This site on a bacterial HIT domain-containing protein asks a binder to handle mixed chemistry: an acidic loop, the end of a helix bearing both charges, and loops that display proline, glycine and valine. Charged groups that give up water need polar partners, while the nonpolar surface beside them needs a close fit. Every structure and outcome described here was computed, not measured.

Target sequence: MCLFCDIVEGKIPSTKVFENDKVLAFKDINPATPVHVLIVPKKHFDDILDMASSEEGKEALGDVLDAVPEVVKATGIDEGFRIINNCREFGGQTVKHVHFHILGGVKLSEKMI

Starting antibody Fv: VH: QVQLQESGPGLVKPSETLSLTCTVSGFSVSDHLLHWVRQAPGKGLEWLGVITAGLLTEYNTPFTSRLTISVDTSKNQFSLKLSSVTAADTAVYYCARYRNLRLDHWGQGTLVTVSS VL: EIVLTQSPDFQSVTPKEKVTITCRASQSVMGALHWYQQKPDQSPKLLIKHASTLDSGIPSRFSGSGSGTDFTLTINSLEAEDAATYYCQQSNQPPLTFGQGTKLEIK

Modelled complex:
């Protein structure tokens, strides 16, 4: 069972920010910043290393990158934001479907942690 | 150089529809979130709603059944329609540009009076 | 809905004095709290964005502080043209809400 696959398929509701045939971007339900959006490829990959292992995964990363400007426009955070990918347990990944956090709407410090 | 200007009738009869247009220059309506805010005479500011660059709208709860915000990208305008007005809808109406969570530029405002 | 409560509602002030206006949110707005000045018969003007950053062209006698639920606007050495109504506004979550306003008048 994959929570983000269920969200992509519409089985679990989400607050969508952007969607096309390749990616879905939706609001995190526990936001860390005033703007907190998750961008996921619709095709399932476990993590960024899984994405990196195939041409399909590399193409999906390009689709995620193309979605970033659209999320920025829809949320109004063009003055700056942070993108984070958490990979596997030691990287703090809790859902086994690759996803990218967009954090903004506040001035973020230089400290990563 | 960024400018927003509201236009529309200053007098609207009760039960009719209030219709306003905001004309913008110095930016494209397709690139920014655009808001309507109103202020009854002698009162505070009341947020009405927003339209995003992706044409999604969100309205303040009291207005969800009466308010429509739309955009015309070819004219670089966005608009407000408020149906079934009463005297309580008498206010100065402002359009405003939203950037990084703040309303950084406001129109001059237009007074709309609801009266028979 | 996040309710913003300003204090005071009204204050009669003397030029060169320090003025403090508070804004208290009913729940955390993080740093998504902004201050606007509205002079009679004018539209609101952004003063302070993101709790503490002055907007371009705003005099340095204005400052803002706070995070989460408790925010303060300070005018350090008031000038006559600062007679206006001041509003806080949160954009942490819809609906966007404003404080009820604080009117400053010159004695």
């Amino acid at each position: 069972m994959c929570l983000f696959c269920d969200i992509v398929e519409g089985k679990i509701p989400s607050t969508k920010v952007f969607e096309n045939d390749k990616v879905l971007a939706f609001k995190d339900i526990n936001p860390a910043t005033p703007v907190h959006v998750l961008i996921v490829p619709k095709k399932h990959f476990d993590d960024i290393l899984d994405m990196a292992s195939s041409e399909e995964g590399k193409e999906a990363l390009g689709d995620v990158l193309d979605a970033v400007p659209e999320v920025v426009k829809a949320t109004g955070i063009d003055e700056g934001f942070r993108i984070i990918n958490n990979c596997r347990e030691f990287g703090g990944q809790t859902v086994k479907h690759v996803h990218f956090h967009i954090l903004g709407g506040v001035k973020l410090s230089e400290k990563m942690i | 150089q960024v400018q927003l200007q509201e236009s529309g009738p200053g007098l609207v009869k009760p039960s009719e529809t209030l219709s306003l247009t905001c004309t913008v220059s110095g930016f494209s309506v397709s690139d920014h979130l655009l808001h309507w805010v109103r202020q009854a005479p002698g009162k505070g500011l009341e947020w009405l709603g927003v339209i995003t660059a992706g044409l999604l709208t969100e309205y303040n709860t009291p207005f969800t059944s009466r308010l429509t915000i739309s955009v015309d990208t070819s004219k670089n305008q966005f608009s407000l329609k408020l149906s079934s007005v009463t005297a309580a809808d008498t206010a100065v109406y402002y359009c405003a540009r939203y950037r990084n969570l703040r309303l950084d530029h406001w129109g001059q405002g237009t007074l709309v009076t609801v009266s028979s | 809905e996040i309710v913003l409560t300003q204090s005071p509602d009204f204050q009669s002030v003397t030029p060169k004095e320090k003025v403090t206006i508070t804004c208290r949110a009913s729940q955390s707005v993080m740093g998504a709290l902004h201050w606007y000045q509205q002079k009679p018969d004018q539209s609101p003007k952004l003063l302070i964005k993101h709790a503490s950053t002055l907007d371009s062209g705003i005099p340095s006698r204005f400052s803002g502080s706070g995070s989460g639920t408790d925010f303060t606007l300070t005018i350090n050495s008031l000038e006559a043209e600062d007679a206006a109504t001041y509003y806080c506004q949160q954009s942490n979550q819809p609906p966007l809400t404003f404080g009820q306003g604080t009117k400053l008048e010159i004695k």

Binder residues carry H: or L: for the heavy or light chain, target residues have no prefix, and numbering is sequential along each chain. At the start, CDR-H3 met the acidic loop through H:R99, H:N100 and H:R102, CDR-L1 lay against the loop around P34, and H:A53 rested on the helix at K73. Each step was compared with the current lead, the best design up to that point.

Step 1 changed L to D at position H:101, and predicted affinity fell far below that of the starting design. This CDR-H3 leucine had packed against P34 and G105, whereas the aspartate variant could not be placed reliably on the target. A carboxylate was probably costly to bury against so nonpolar a patch.

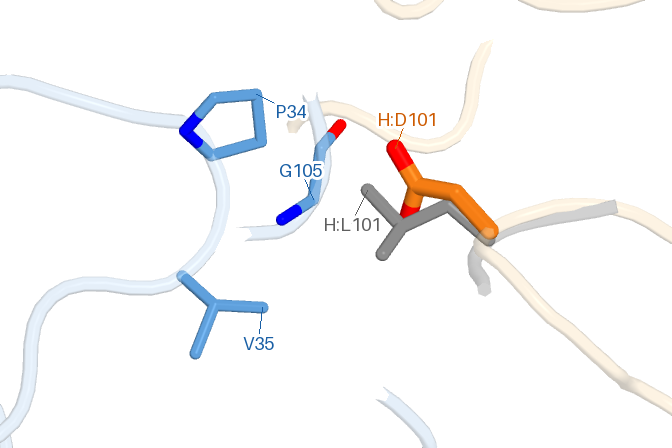
L to D at H:101, overlaid on the earlier pose, with the old side chain gray, the new one orange and target residues P34, V35 and G105 blue. Throughout, dashed lines are the polar contacts of just the one model drawn; only those that persist from model to model count as bonds in the text.

In step 2, the variant with R to Y at position H:102 greatly underperformed the current lead in predicted binding. The arginine had formed a salt bridge with E79, which a neutral tyrosine cannot reproduce, and no dependable binding mode emerged.

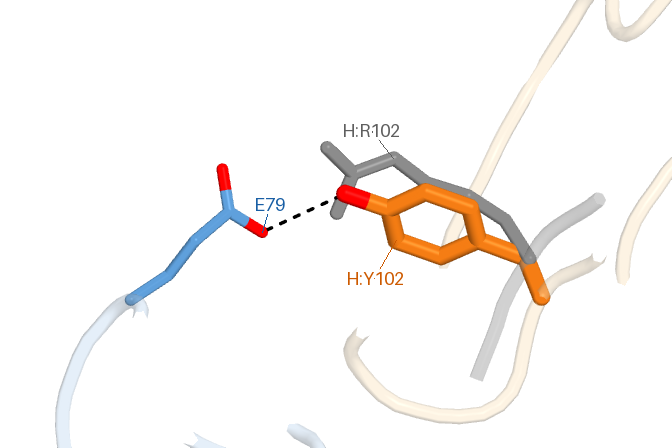
R to Y at H:102, shown with target E79.

Step 3 paired H to Y at position H:32 with G to E at position L:31, shifting predicted binding favorably. Neither residue at H:32, in CDR-H1, made a lasting target contact. In CDR-L1, the glutamate reached V106, presumably through its methylene groups, where glycine had held no steady contact. That packing may have helped, although the mutations were not separated. Both were carried forward.

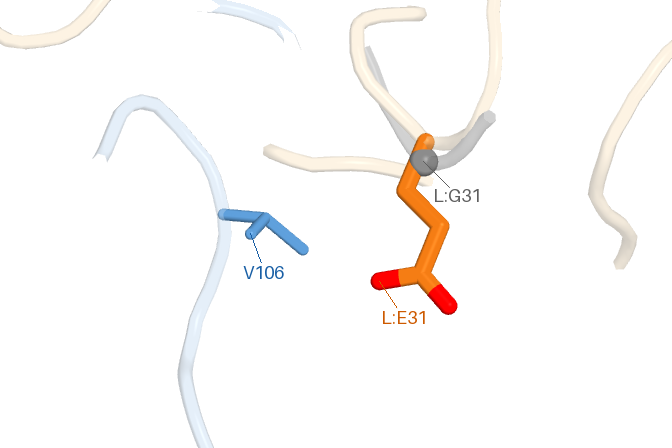
G to E at L:31, shown with target V106.

After step 4, E to D at position H:58, the binder was predicted to hold the target more loosely than the current lead. This CDR-H2 position had no persistent target contact with either acid, so the contacts did not explain the loss.

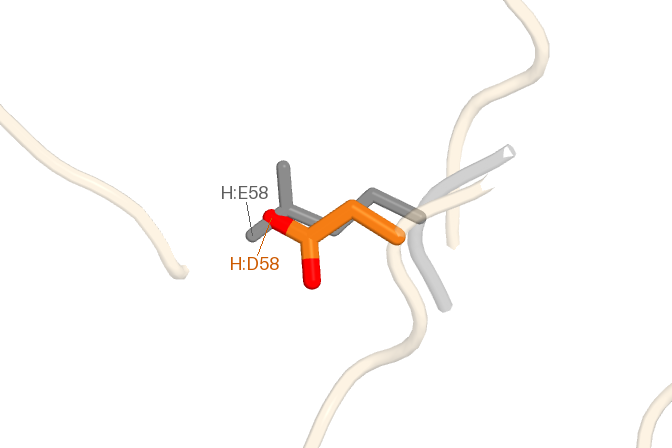
E to D at H:58, with no target residue near enough to draw.

Step 5 introduced M to F at position L:30, and the computed verdict was a severely impaired binder. The CDR-L1 methionine had lain against T33 and P34; with phenylalanine, the complex was uncertain. A rigid ring may have been unable to follow a contour that suited the flexible methionine.

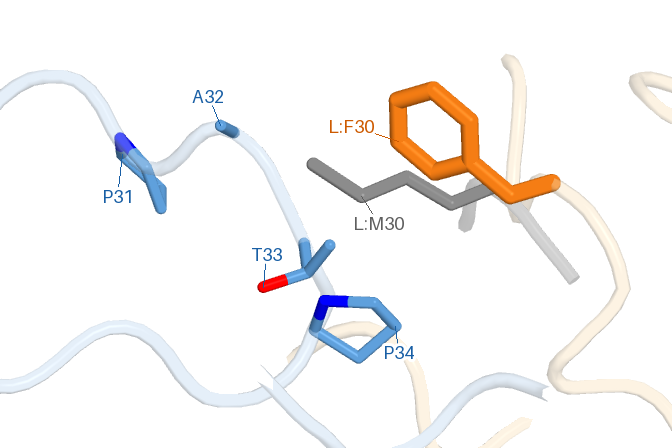
M to F at L:30, beside target P31, A32, T33 and P34.

The predicted consequence of step 6, E to D at position L:31, was greatly weakened binding. Glutamate had packed against V106, and the variant had no convincing placement. Since charge was preserved, the shorter chain perhaps put its carboxylate too near the valine, a penalty that the original glycine would have avoided.

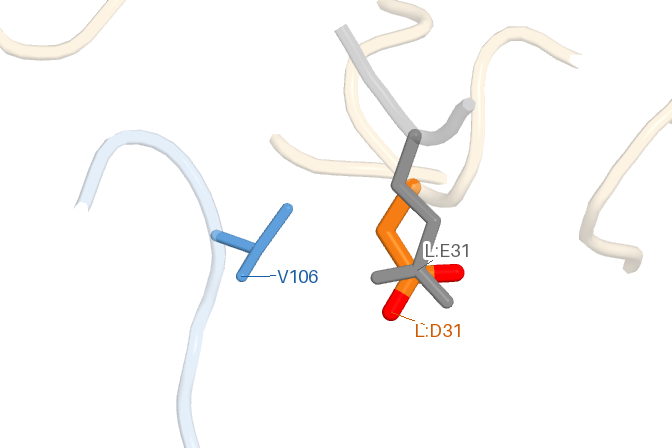
E to D at L:31, shown with target V106.

Step 7 combined L to W at position H:56 with A to K at position L:32, and modelled affinity diminished sharply. H:L56 had only grazed V17, while L:A32 had sat against P34. Both mutations added bulk, and one added charge beside the proline. Either could have been why no reliable complex was obtained.

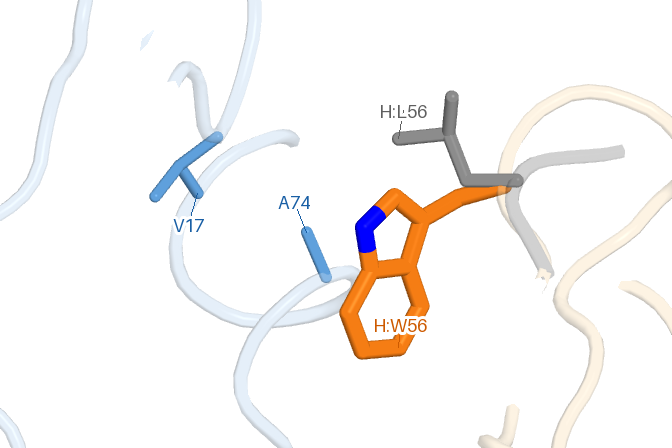
L to W at H:56, overlaid on the earlier pose near target V17 and A74.

The step 8 variant, with T to M at position H:52 and R to T at position H:99, fell far short of the current lead in predicted binding. H:T52 had merely brushed A74, but H:R99 had formed a salt bridge with D78 and leaned on E79. The variant's placement was unresolved. Losing the arginine seemed the likelier cause, though it was not tested alone.

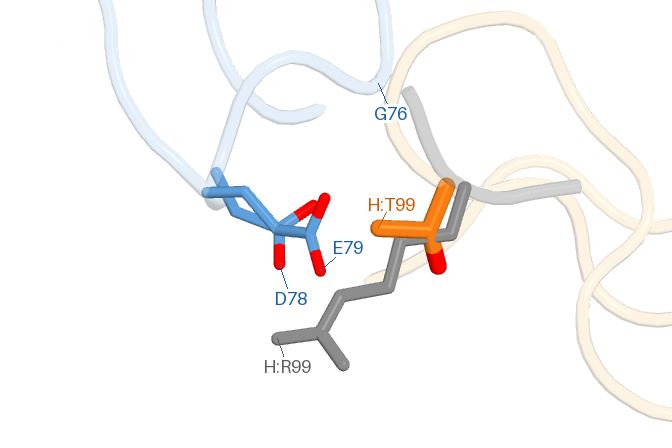
R to T at H:99, beside target G76, D78 and E79.

In step 9, R to Y at position H:102, now placed in the lead from step 3, shifted predicted binding very unfavorably. The salt bridge to E79 was again forfeited, with no credible arrangement to replace it.

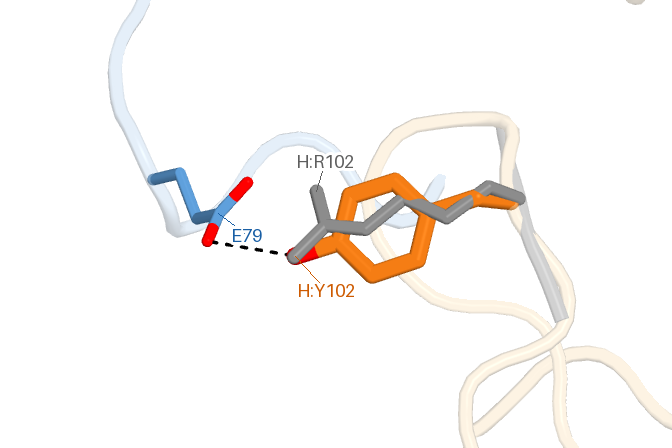
R to Y at H:102, next to target E79.

After step 10, L to F at position H:101 with H to W at position L:50, the modelled hold on the target was far looser. The leucine had covered P34 and G105, and the CDR-L2 histidine had hydrogen-bonded to the G105 backbone. The variant settled into no trustworthy pose. Larger rings may have crowded this region, but their separate effects were unknown.

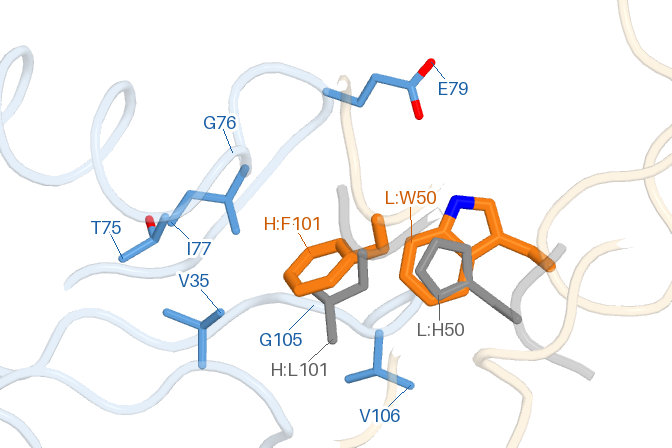
L to F at H:101 and H to W at L:50, with target residues including V35, I77, G105 and V106.

Step 11 changed L to T at position H:101 and was predicted to give a much poorer binder. Leucine's packing against P34 and G105 gave way to an ill-defined complex. As threonine is uncharged, charge was probably not the whole problem in step 1: the position appeared to need leucine's nonpolar reach.

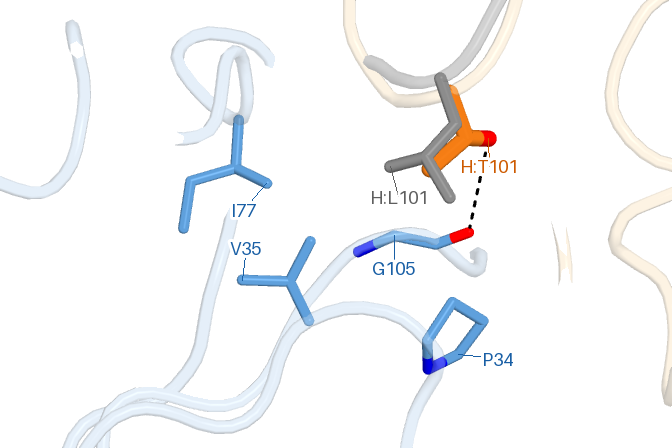
L to T at H:101, among target P34, V35, I77 and G105.

The consequence of step 12, N to L at position L:92, was stronger predicted binding. The CDR-L3 asparagine had only skimmed P34, whereas leucine packed against it. A hydrocarbon side chain plausibly suited the proline ring better than an amide did. The mutation joined the current lead.

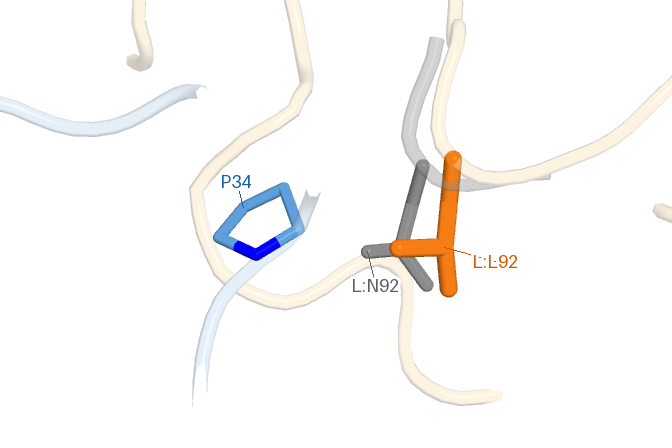
N to L at L:92, shown with target P34.

With step 13, T to W at position H:52, predicted affinity diminished. Threonine had scarcely reached A74, and tryptophan packed against both K73 and A74. H:D31 also gained a salt bridge with K73 and H:N100 a hydrogen bond to the G105 backbone, while H:A53 lost its packing on K73. The added contacts did not bring a better result, perhaps because accommodating the indole disturbed the fit of CDR-H2.

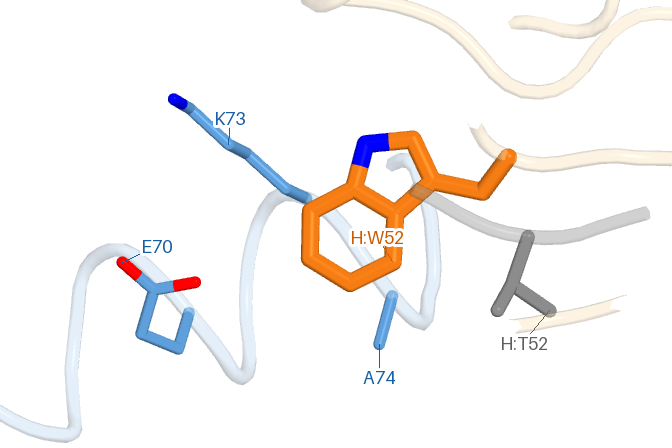
T to W at H:52, beside target E70, K73 and A74.

The step 14 variant, S to E at position H:30 with Y to L at position H:32, underperformed the current lead in computed binding. H:30 only brushed K73 before and after, and H:32 remained without a steady partner. The contacts left the effect of this CDR-H1 pair unexplained.

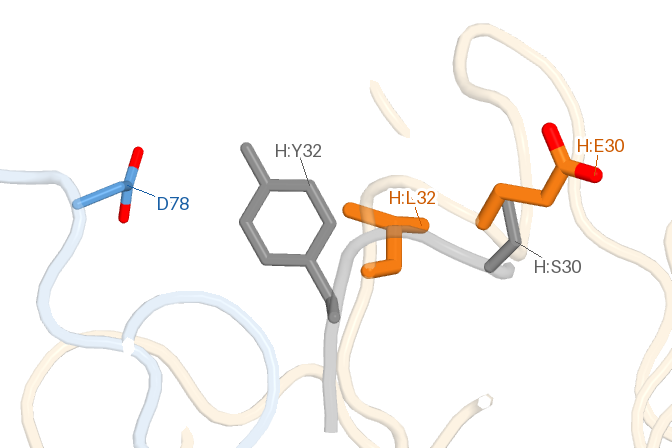
S to E at H:30 and Y to L at H:32, shown with target D78.

Step 15 placed R to Y at position H:102 in the lead from step 12, and predicted binding shifted steeply downward. This time the tyrosine was modelled with a hydrogen bond to E79 in place of the salt bridge. That suggested that a neutral donor was a poor substitute for a positive charge here.

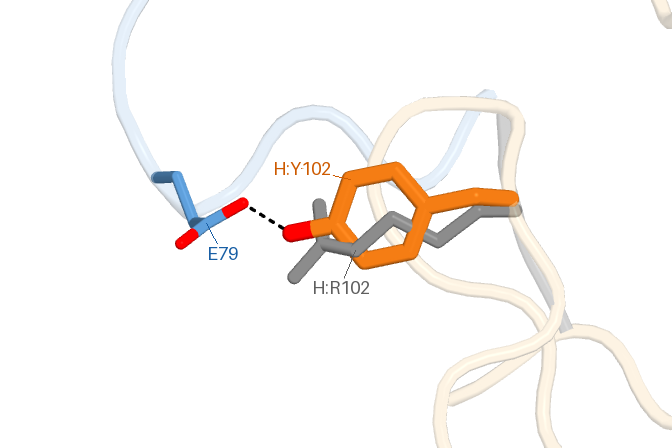
R to Y at H:102, alongside target E79.

After step 16, T to V at position H:52, the binder was predicted to hold the target more tightly than the current lead. Threonine's glancing contact with A74 gave way to valine packing against K73. Nearby, H:L55 came to rest on F18 and K73, while H:A53 loosened from K73. Swapping a hydroxyl for a methyl, without tryptophan's bulk, may have let CDR-H2 settle along the lysine's hydrocarbon stem. The mutation was kept.

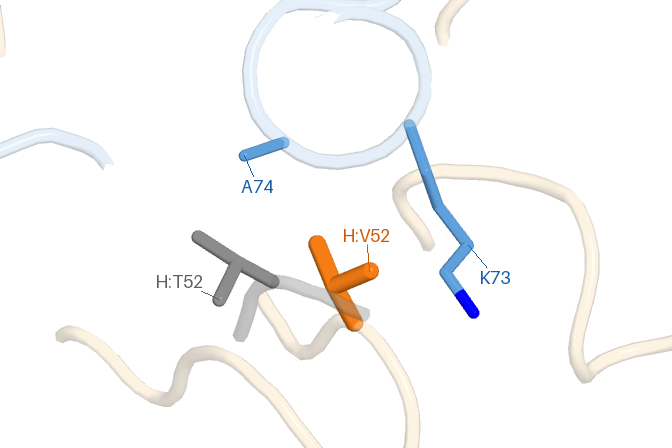
T to V at H:52, beside target K73 and A74.

Step 17 combined V to L at position H:52 with R to K at position H:99, and the computed verdict was a heavily impaired binder. Valine had packed on K73 and arginine had engaged D78 and E79, but the variant could not be positioned with confidence. Lysine may have lacked the geometry of the guanidinium group, leucine may have been too large, or both.

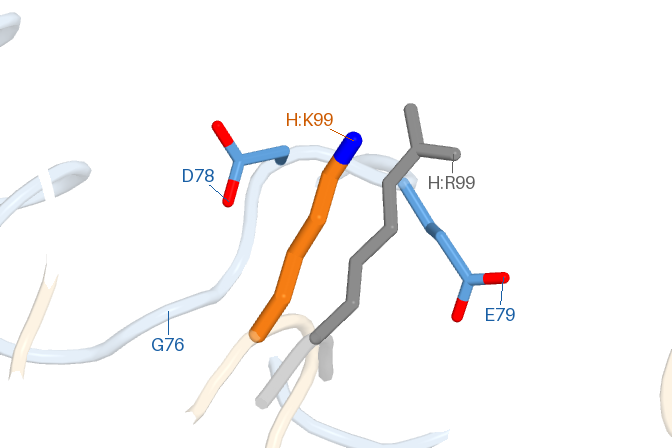
R to K at H:99, beside target G76, D78 and E79.

The predicted consequence of step 18, A to S at position H:53 with L to H at position H:55, was weakened binding. H:53 touched K73 only lightly as either residue, whereas histidine gave up leucine's packing against F18 and K73. That loss was the more plausible cause, though neither mutation was isolated.

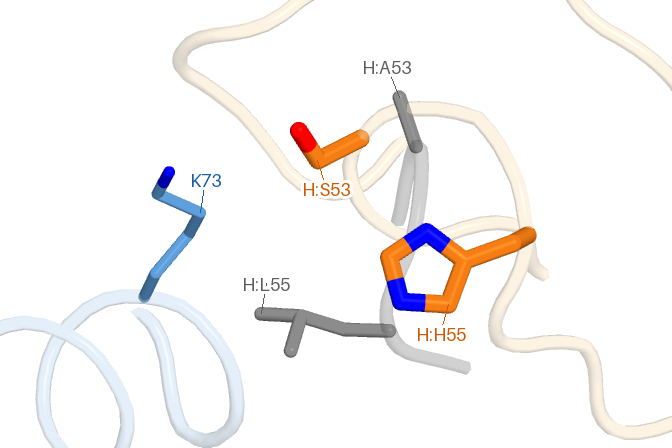
A to S at H:53 and L to H at H:55 near target K73, with the old binder overlaid on the new pose.

The best design overall was the lead from step 16, carrying H:Y32, H:V52, L:E31 and L:L92. Its predicted binding was far better than that of the start, and its interface was modelled with moderate confidence.

Final sequence: VH: QVQLQESGPGLVKPSETLSLTCTVSGFSVSDYLLHWVRQAPGKGLEWLGVIVAGLLTEYNTPFTSRLTISVDTSKNQFSLKLSSVTAADTAVYYCARYRNLRLDHWGQGTLVTVSS VL: EIVLTQSPDFQSVTPKEKVTITCRASQSVMEALHWYQQKPDQSPKLLIKHASTLDSGIPSRFSGSGSGTDFTLTINSLEAEDAATYYCQQSLQPPLTFGQGTKLEIK

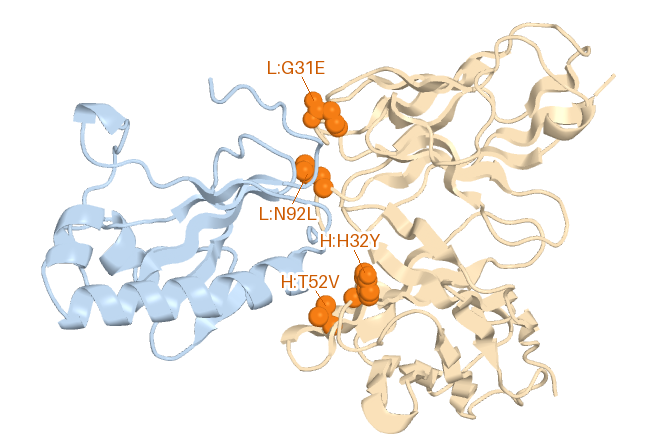
The whole final complex, with the target pale blue, the binder pale orange and side chains that differ from the start as orange spheres.

At the acidic loop, the predictions favored arginines at H:99 and H:102 facing D78 and E79, with the direct evidence strongest for H:102. Between them, H:N100 hydrogen-bonded to the G76 backbone and to E79, though it was never varied. Around P34 and G105, they favored nonaromatic, nonpolar side chains: leucine at H:101 and L:92, and methionine at L:30. L:H50 supplied a hydrogen bond to the G105 backbone, and glutamate was much preferred to aspartate at L:31. Along the helix, they favored a compact valine at H:52 and a leucine at H:55 spanning K73 and the strand residue F18, with H:L33 resting on A74.

The predictions argued against neutralizing the arginines, putting short polar residues at H:101, or adding aromatic bulk at L:30 or H:52. They also cautioned against assuming that a swap is safe because it preserves charge.